# Designing a nanobody against StrF

The target was the streptomycin biosynthesis protein StrF from Bacillus.

Target sequence: MNSYNKTILFITCVSNEDLYQLCLHHIRKLKIPPSFNIEFLSLKNVNSMASGYNQALQHKSKYKVYLHQDTFITEENFLTYLLNFFNQYKKVGLIGLAGCKKIPSNGIWWDGEELVGKVIDCRFKEPYLLNFDKNVDQFNSKLEIVQAIDGFLMATQYDVRWKEEWFDGFHFYDTSQSLEFQKNGYLVGVPIQQMAWSKHGENFKGNYQLDYIEYERNRQIFLNKYQNYI

Starting nanobody, numbered sequentially along the chain: DVQLVESGGGLVQAGGSLRLSCAASGFTLGDEPLYWGRQAPGKGREWVSDIIPDGNKAYYASSVKGRFTISRDNAKNTLYLQMNNLKPEDTALYYCVKEHEQDPISRLVWGQGTQVTVSS

The two are predicted to dock like this:
Amino acid sequence: MNSYNKTILFITCVSNEDLYQLCLHHIRKLKIPPSFNIEFLSLKNVNSMASGYNQALQHKSKYKVYLHQDTFITEENFLTYLLNFFNQYKKVGLIGLAGCKKIPSNGIWWDGEELVGKVIDCRFKEPYLLNFDKNVDQFNSKLEIVQAIDGFLMATQYDVRWKEEWFDGFHFYDTSQSLEFQKNGYLVGVPIQQMAWSKHGENFKGNYQLDYIEYERNRQIFLNKYQNYI
Amino acid sequence: DVQLVESGGGLVQAGGSLRLSCAASGFTLGDEPLYWGRQAPGKGREWVSDIIPDGNKAYYASSVKGRFTISRDNAKNTLYLQMNNLKPEDTALYYCVKEHEQDPISRLVWGQGTQVTVSS
């Protein structure tokens, strides 16, 4: 137990090893706070994000960073900022890099009116800055309290089980987990970023395609389970 | 077992040069990534430079680019860091780092390091 408070575990579901190696390359470049241990859990052949991520909960590390294989952390001080927020705000259990203060009635967080955070969106041919932190003065040191965050990066200081029994695929596990932290009495936050701290959705020539049938199935499950919270 | 042994550190005047070595055992250097990191007094550990296993590409932290050169000798299973035009802010414990695969968890492994002290 003497290393529990000084361990950061990075967790990624891996289906594309080349993308994961780029993800790891960016993690290697991060400044590591003094006396911290960095560990990695790569989850292969998972049936769902939630079921994969639940495997991380048996591992004894206070800090867990769940991120997609194509989330590239570009802010070298990311770990220092993350730890400062968790140490300053003991009620904050979950931090993401983009989200919404209120989930709209359709359950789709990015359709909300009060969006927070930044990310360089690489899902399409030309990288595009998604920037919701306009007109603010306190970058990198301010944490906004939100209702939901996107799953491309989800960092925790407390363990809360992922609802794998409801979200058995690759959609809505993140919005669900955001609400599960709140049901457990924790706050969810997004830092105000001076520059985007991450790139997400790197693919070759913008080949991203949404499975509309599977997405809609999960959206209906989300609304059914969480209607009283949104 | 993976072992990493650094050498070549020392005291040097600003503007001087040093060449660091990392002797690796327990794996084949050309097959797996190995990189240099450093830790300045009172600071966290930071990445300095890496070289991909089968490529010709080397990458550098912005603070050392143009002054440091990473290289490897696969026959000796040894990684090198040539440090030129050293500055006082380069003072640190320098170590080589490997991502050590363990089932199910991988973790960073580094040697004891070699001290570099740059006097002004």

All structures and binding effects described here were computed, and none was measured.

## Around target R28 and the F40 strand

Y35E and R107L, when placed together in the starting nanobody, shifted predicted binding very unfavorably. Binder Y35, in CDR1, had rested against target R28, and binder R107, in CDR3, against target E39. The variant could not be placed reliably on the target, so its new contacts were unknown. A glutamate might have seemed a natural partner for arginine, but it removed an aromatic face, while leucine removed a positive charge beside an acid. Either loss could have mattered, and the starting sequence remained the working design.

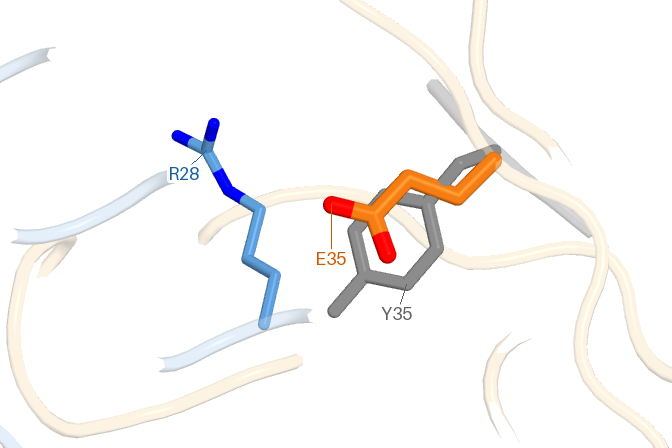
Y35E beside target R28, with the variant laid onto the earlier design's pose, the old side chain in gray, the new one in orange and the target in blue. Dashes in these pictures mark polar contacts in a single prediction; the text goes by what most predictions agree on, which may be fewer bonds.

With S106I in CDR3, the nanobody was predicted to bind more tightly. Serine and isoleucine both lay against target F40 and shared a backbone hydrogen bond with it, but the larger, nonpolar isoleucine probably suited the aromatic ring better. Nearby, binder P104 gained contact with target L41 and a backbone hydrogen bond with target S42. In exchange, binder E99 lost touch with target F40, and binder L108 lost its backbone bond with target I38. S106I entered the working design.

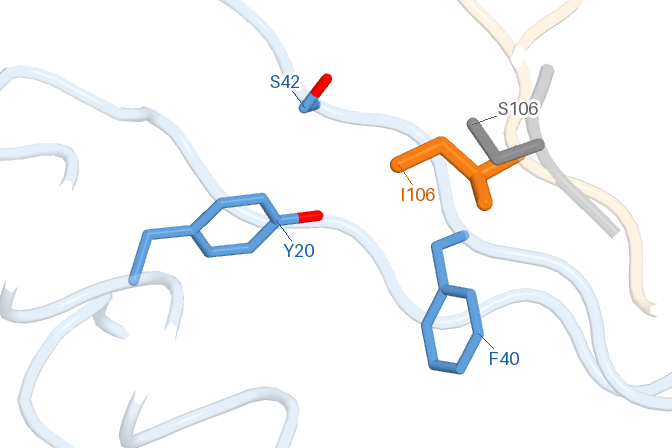
S106I with target Y20, F40 and S42.

The next variant carried D50N and I105F, and was predicted to bind far more weakly than the working design. Binder D50, in CDR2, had hydrogen-bonded to H25 on a target helix, whereas asparagine found no lasting partner. In CDR3, phenylalanine touched target L41 and H59 just as isoleucine had. The lost bond or the bulkier ring could have been responsible, and neither swap was kept.

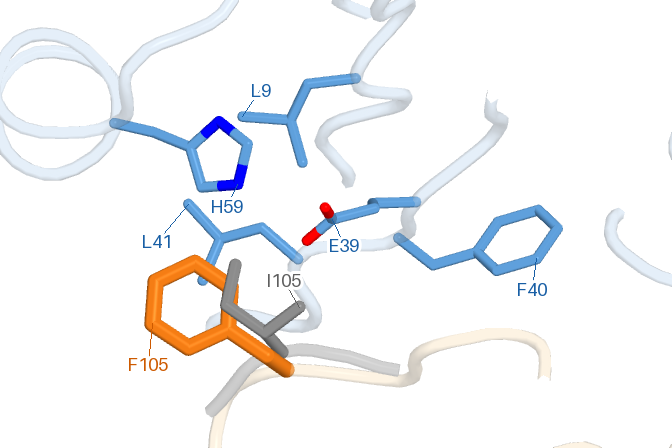
I105F among target L9, E39, F40, L41 and H59.

## The helix face at target H25 and R28

When I52S and E99Y were introduced, the computed verdict was impaired binding. Binder I52, in CDR2, had only grazed target H25, and serine made no stable contact. In CDR3, E99 had formed a salt bridge with target R28. Tyrosine instead hydrogen-bonded to that arginine and lay against both it and target F40, while binder D50 lost its bond to target H25. The added packing may have been a poor trade for a charge pair, although the two swaps were not separated. Both were dropped.

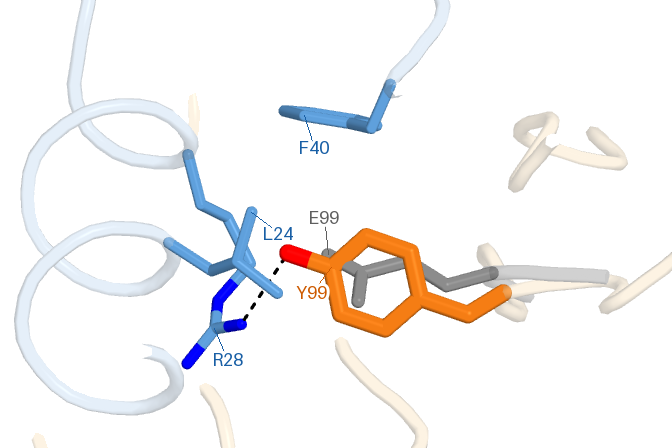
E99Y with target L24, R28 and F40.

Once P33K and E101T were applied, binding was expected to strengthen. Binder P33, in CDR1, had just brushed target R28, and lysine now put a positive charge close to that positive side chain. Position 101, in CDR3, had no regular partner before or after. The bond from binder D50 to target H25 disappeared, as did the contact between binder I105 and target H59. These contacts did not explain the gain, but both swaps joined the working design.

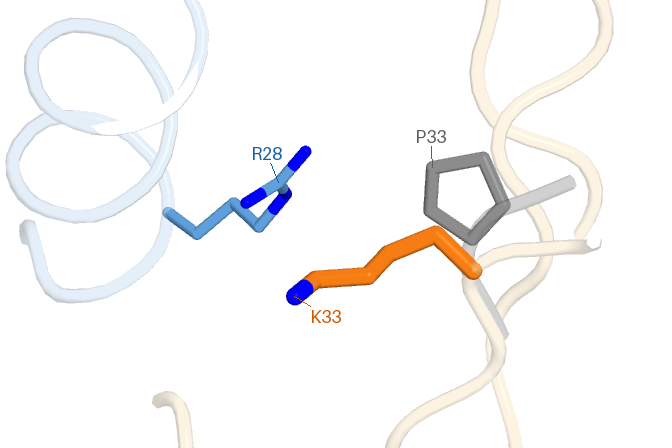
P33K beside target R28.

Y35R, placed alone in the working design, moved predicted binding sharply for the worse. The new arginine still lay against target R28, as tyrosine had, but brought a like charge into that contact. Binder I105 regained target H59 without rescuing the variant. Repulsion, loss of the aromatic ring or both were plausible causes, and a need for the ring would also fit the earlier variant containing Y35E. Tyrosine stayed.

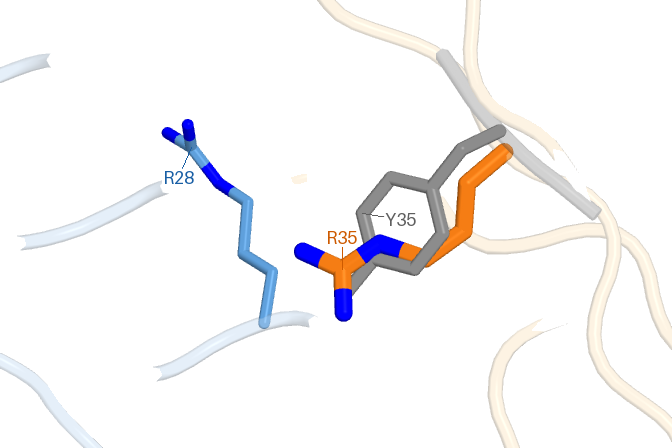
Y35R beside target R28.

As for K33W, I105K and I106Y together, the nanobody was predicted to bind much more loosely. Beforehand, binder K33 had sat near target R28, I105 against target L41, and I106 against target F40. Afterward, no dependable bound arrangement emerged. A charge in a nonpolar contact or crowding by the large rings might have been at fault, but no single swap could be blamed. All three were discarded.

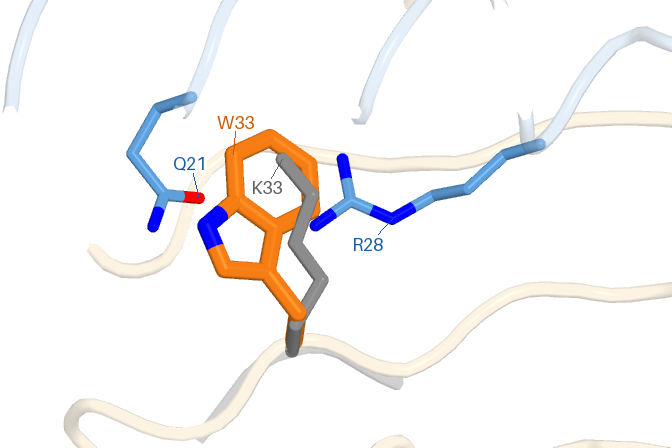
K33W near target Q21 and R28, with the variant laid onto the earlier design's pose.

E99Y was then evaluated alone, and this variant bound far more weakly in the model. The salt bridge and packing between binder E99 and target R28 gave way to a hydrogen bond. Contacts appeared elsewhere: binder D50 formed a salt bridge with target R28, framework residue R45 bonded to target N37, and binder I105 reached target H59. They did not compensate, which suggested that the acid was valuable specifically at position 99. Glutamate was retained.

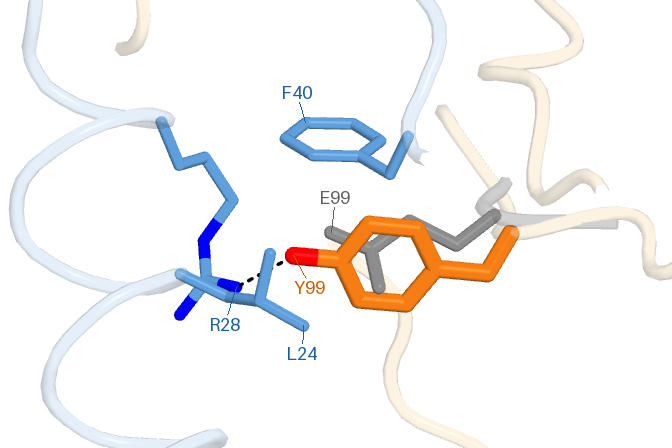
E99Y with target L24, R28 and F40.

## CDR3 along the target strand, and the CDR2 edge

When P104L was introduced, the predicted verdict was essentially no change. Proline had touched target L41 and made a backbone hydrogen bond with target S42, whereas leucine only skimmed these residues and target F40. Neighboring binder I105 picked up target E39 and H59, which perhaps offset the loss. The swap was not carried forward.

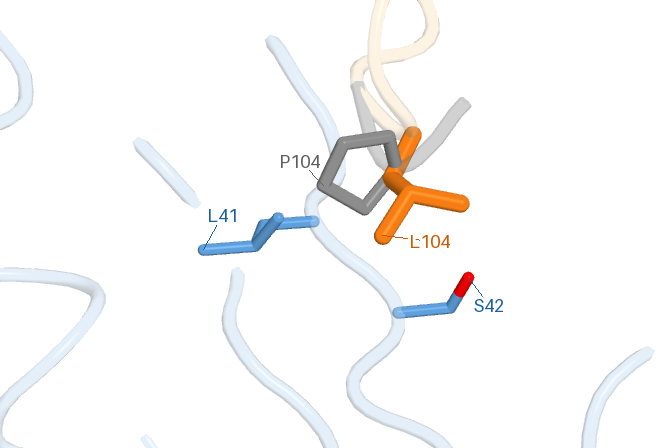
P104L beside target L41 and S42.

With I105L applied, binding was expected to persist at about the same strength. Leucine kept isoleucine's contact with target L41 and added target H59, while binder framework residue W47 lost contact with target R28. The site seemed to accept either of these similarly sized aliphatic side chains, and the working design was left as it was.

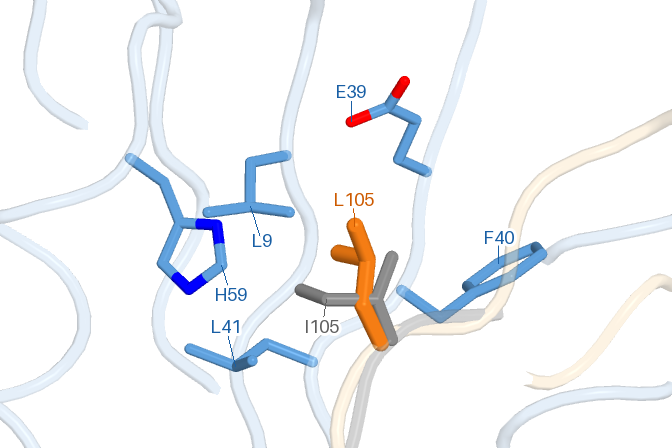
I105L among target L9, E39, F40, L41 and H59.

Y35F, I106V and R107L, placed together in the working design, shifted computed binding unfavorably. Phenylalanine still lay against target R28, and valine preserved both the packing and the backbone bond with target F40. Leucine touched target E39 but could not replace the salt bridge that binder R107 had by then formed with it. Binder P104 also lost its backbone bond with target S42, although binder I105 gained target E39 and H59. The missing charge pair was a plausible cause, but it was not isolated. None of the swaps was kept.

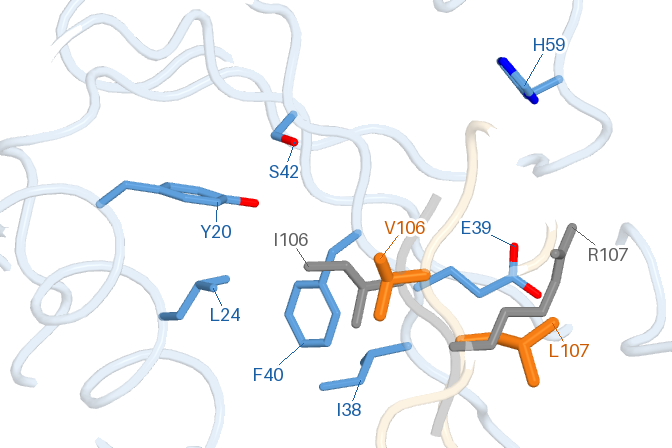
I106V and R107L with nearby target residues, including I38, E39, F40 and S42.

With D50H, Y59K and P104H, the nanobody was predicted to hold the target far more loosely. In CDR2, D50 had lightly touched target H25 and R28, and histidine kept only the faint contact with H25. Binder Y59 had rested on target H25, but lysine had no stable partner. Histidine at 104 gave up proline's packing on target L41 and its bond with target S42, merely grazing the strand. The whole nanobody shifted, separating its W47 from target R28 and its I105 from target L41. The damage spanned helix and strand and could not be assigned to one swap, so all three were set aside.

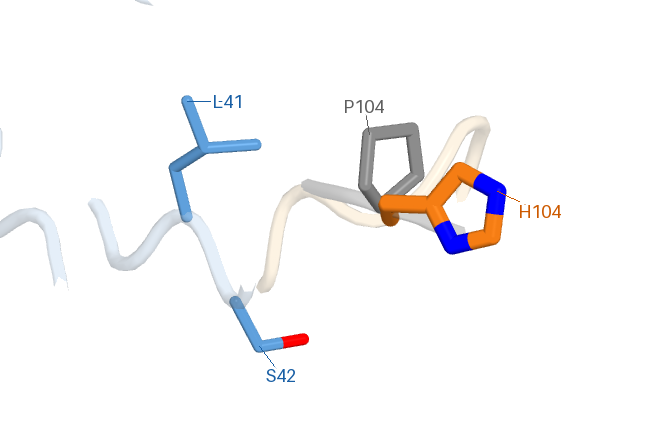
P104H beside target L41 and S42.

A variant with D103N and P104G was modelled to bind about as strongly as the working design. Binder position 103 had no persistent target contact in either form. Glycine kept the backbone bond with target S42, but neither it nor binder I105 now lay against target L41. The proline ring thus appeared dispensable in this setting, though the pair was not adopted.

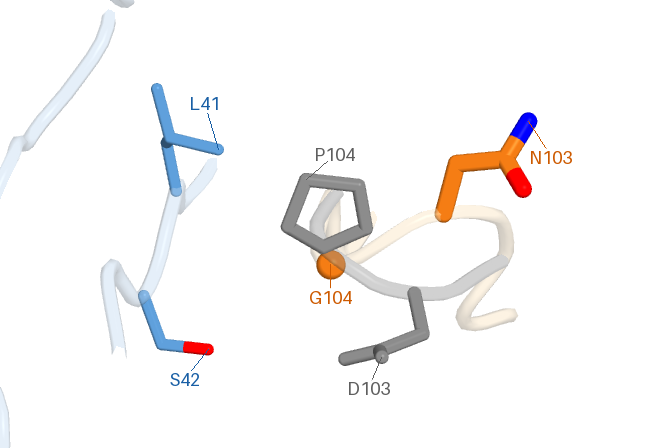
P104G and D103N with target L41 and S42.

When P53A, P104G and I105L were introduced, the computed verdict was improved binding. Position 53, in CDR2, did not engage the target before or after. Glycine lost proline's contact with target L41, but kept the backbone pairing with target S42 and bonded further to that residue through its own backbone. Leucine covered target L41 and H59, where isoleucine had reached only L41. A more flexible glycine may have helped the loop settle against the strand. However, neither P104G nor I105L had helped in earlier variants, so the gain could have come from their combination or indirectly from P53A. All three entered the working design.

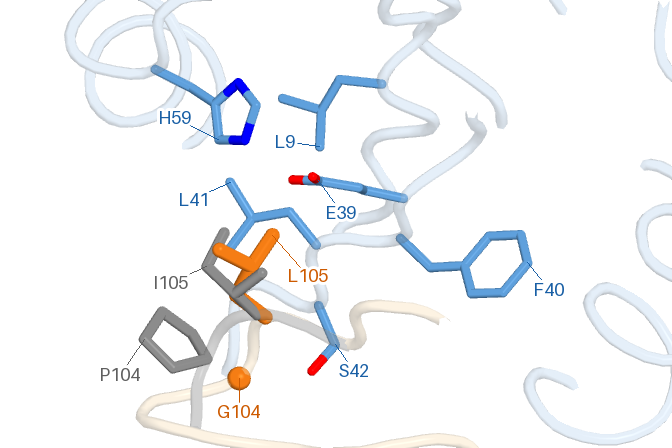
I105L and P104G with nearby target residues, including F40, L41, S42 and H59.

After N56S was applied, predicted binding remained about the same. Neither asparagine nor serine at this CDR2 position made lasting contact with the target, which fitted the neutral result. Asparagine stayed.

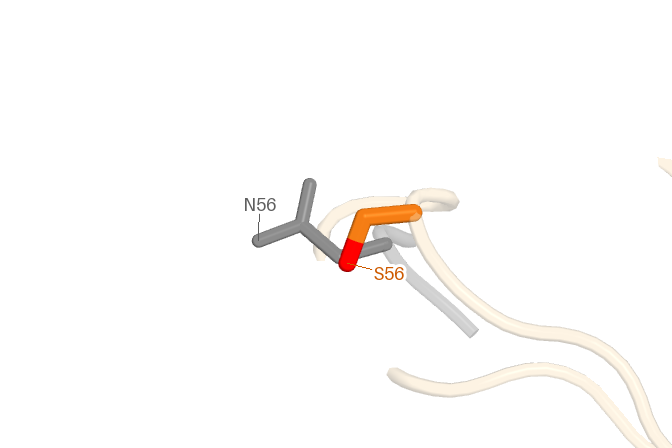
N56S, with no target residue close enough to be drawn.

## The whole interface

The best design carried P33K, P53A, E101T, P104G, I105L and S106I. It was predicted to bind far better than the starting nanobody, and its interface was modelled with confidence.

Final sequence: DVQLVESGGGLVQAGGSLRLSCAASGFTLGDEKLYWGRQAPGKGREWVSDIIADGNKAYYASSVKGRFTISRDNAKNTLYLQMNNLKPEDTALYYCVKEHTQDGLIRLVWGQGTQVTVSS

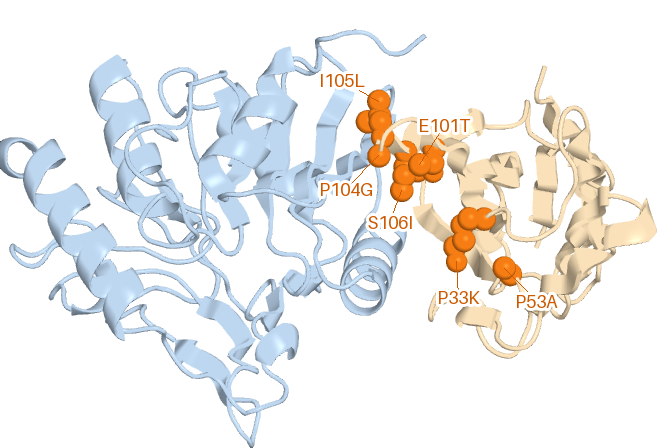
The whole final complex, with the target in pale blue, the binder in pale orange and the side chains that differ from the start as orange spheres.

The predictions favored a binder that engaged both the target's helix and its neighboring strand. At the helix, target R28 was best served by an aromatic residue at binder position 35 and an acid at 99, the preferences behind the two costliest single swaps. Binder W47 lay against target R28 and K29, and binder Y59 against target H25. Binder R45, never varied, bonded to the backbone of target I32 and F36 in the adjoining loop.

Along the strand, the predictions favored backbone hydrogen bonds supported by medium-sized aliphatic side chains. Binder G104 paired with target S42, L105 covered target L41 and H59, I106 paired with target F40, and L108 touched target I38. A positive side chain at binder position 107 complemented target E39.

The clearest things to avoid were arginine at binder position 35 and loss of the acid at 99, although lysine at 33 showed that not every positive charge near target R28 was ruled out. Variants that replaced binder D50 or R107, or put a ring or a charge at 105 or a ring at 106, also had poorer predicted binding, but those warnings were less certain because each came with other swaps.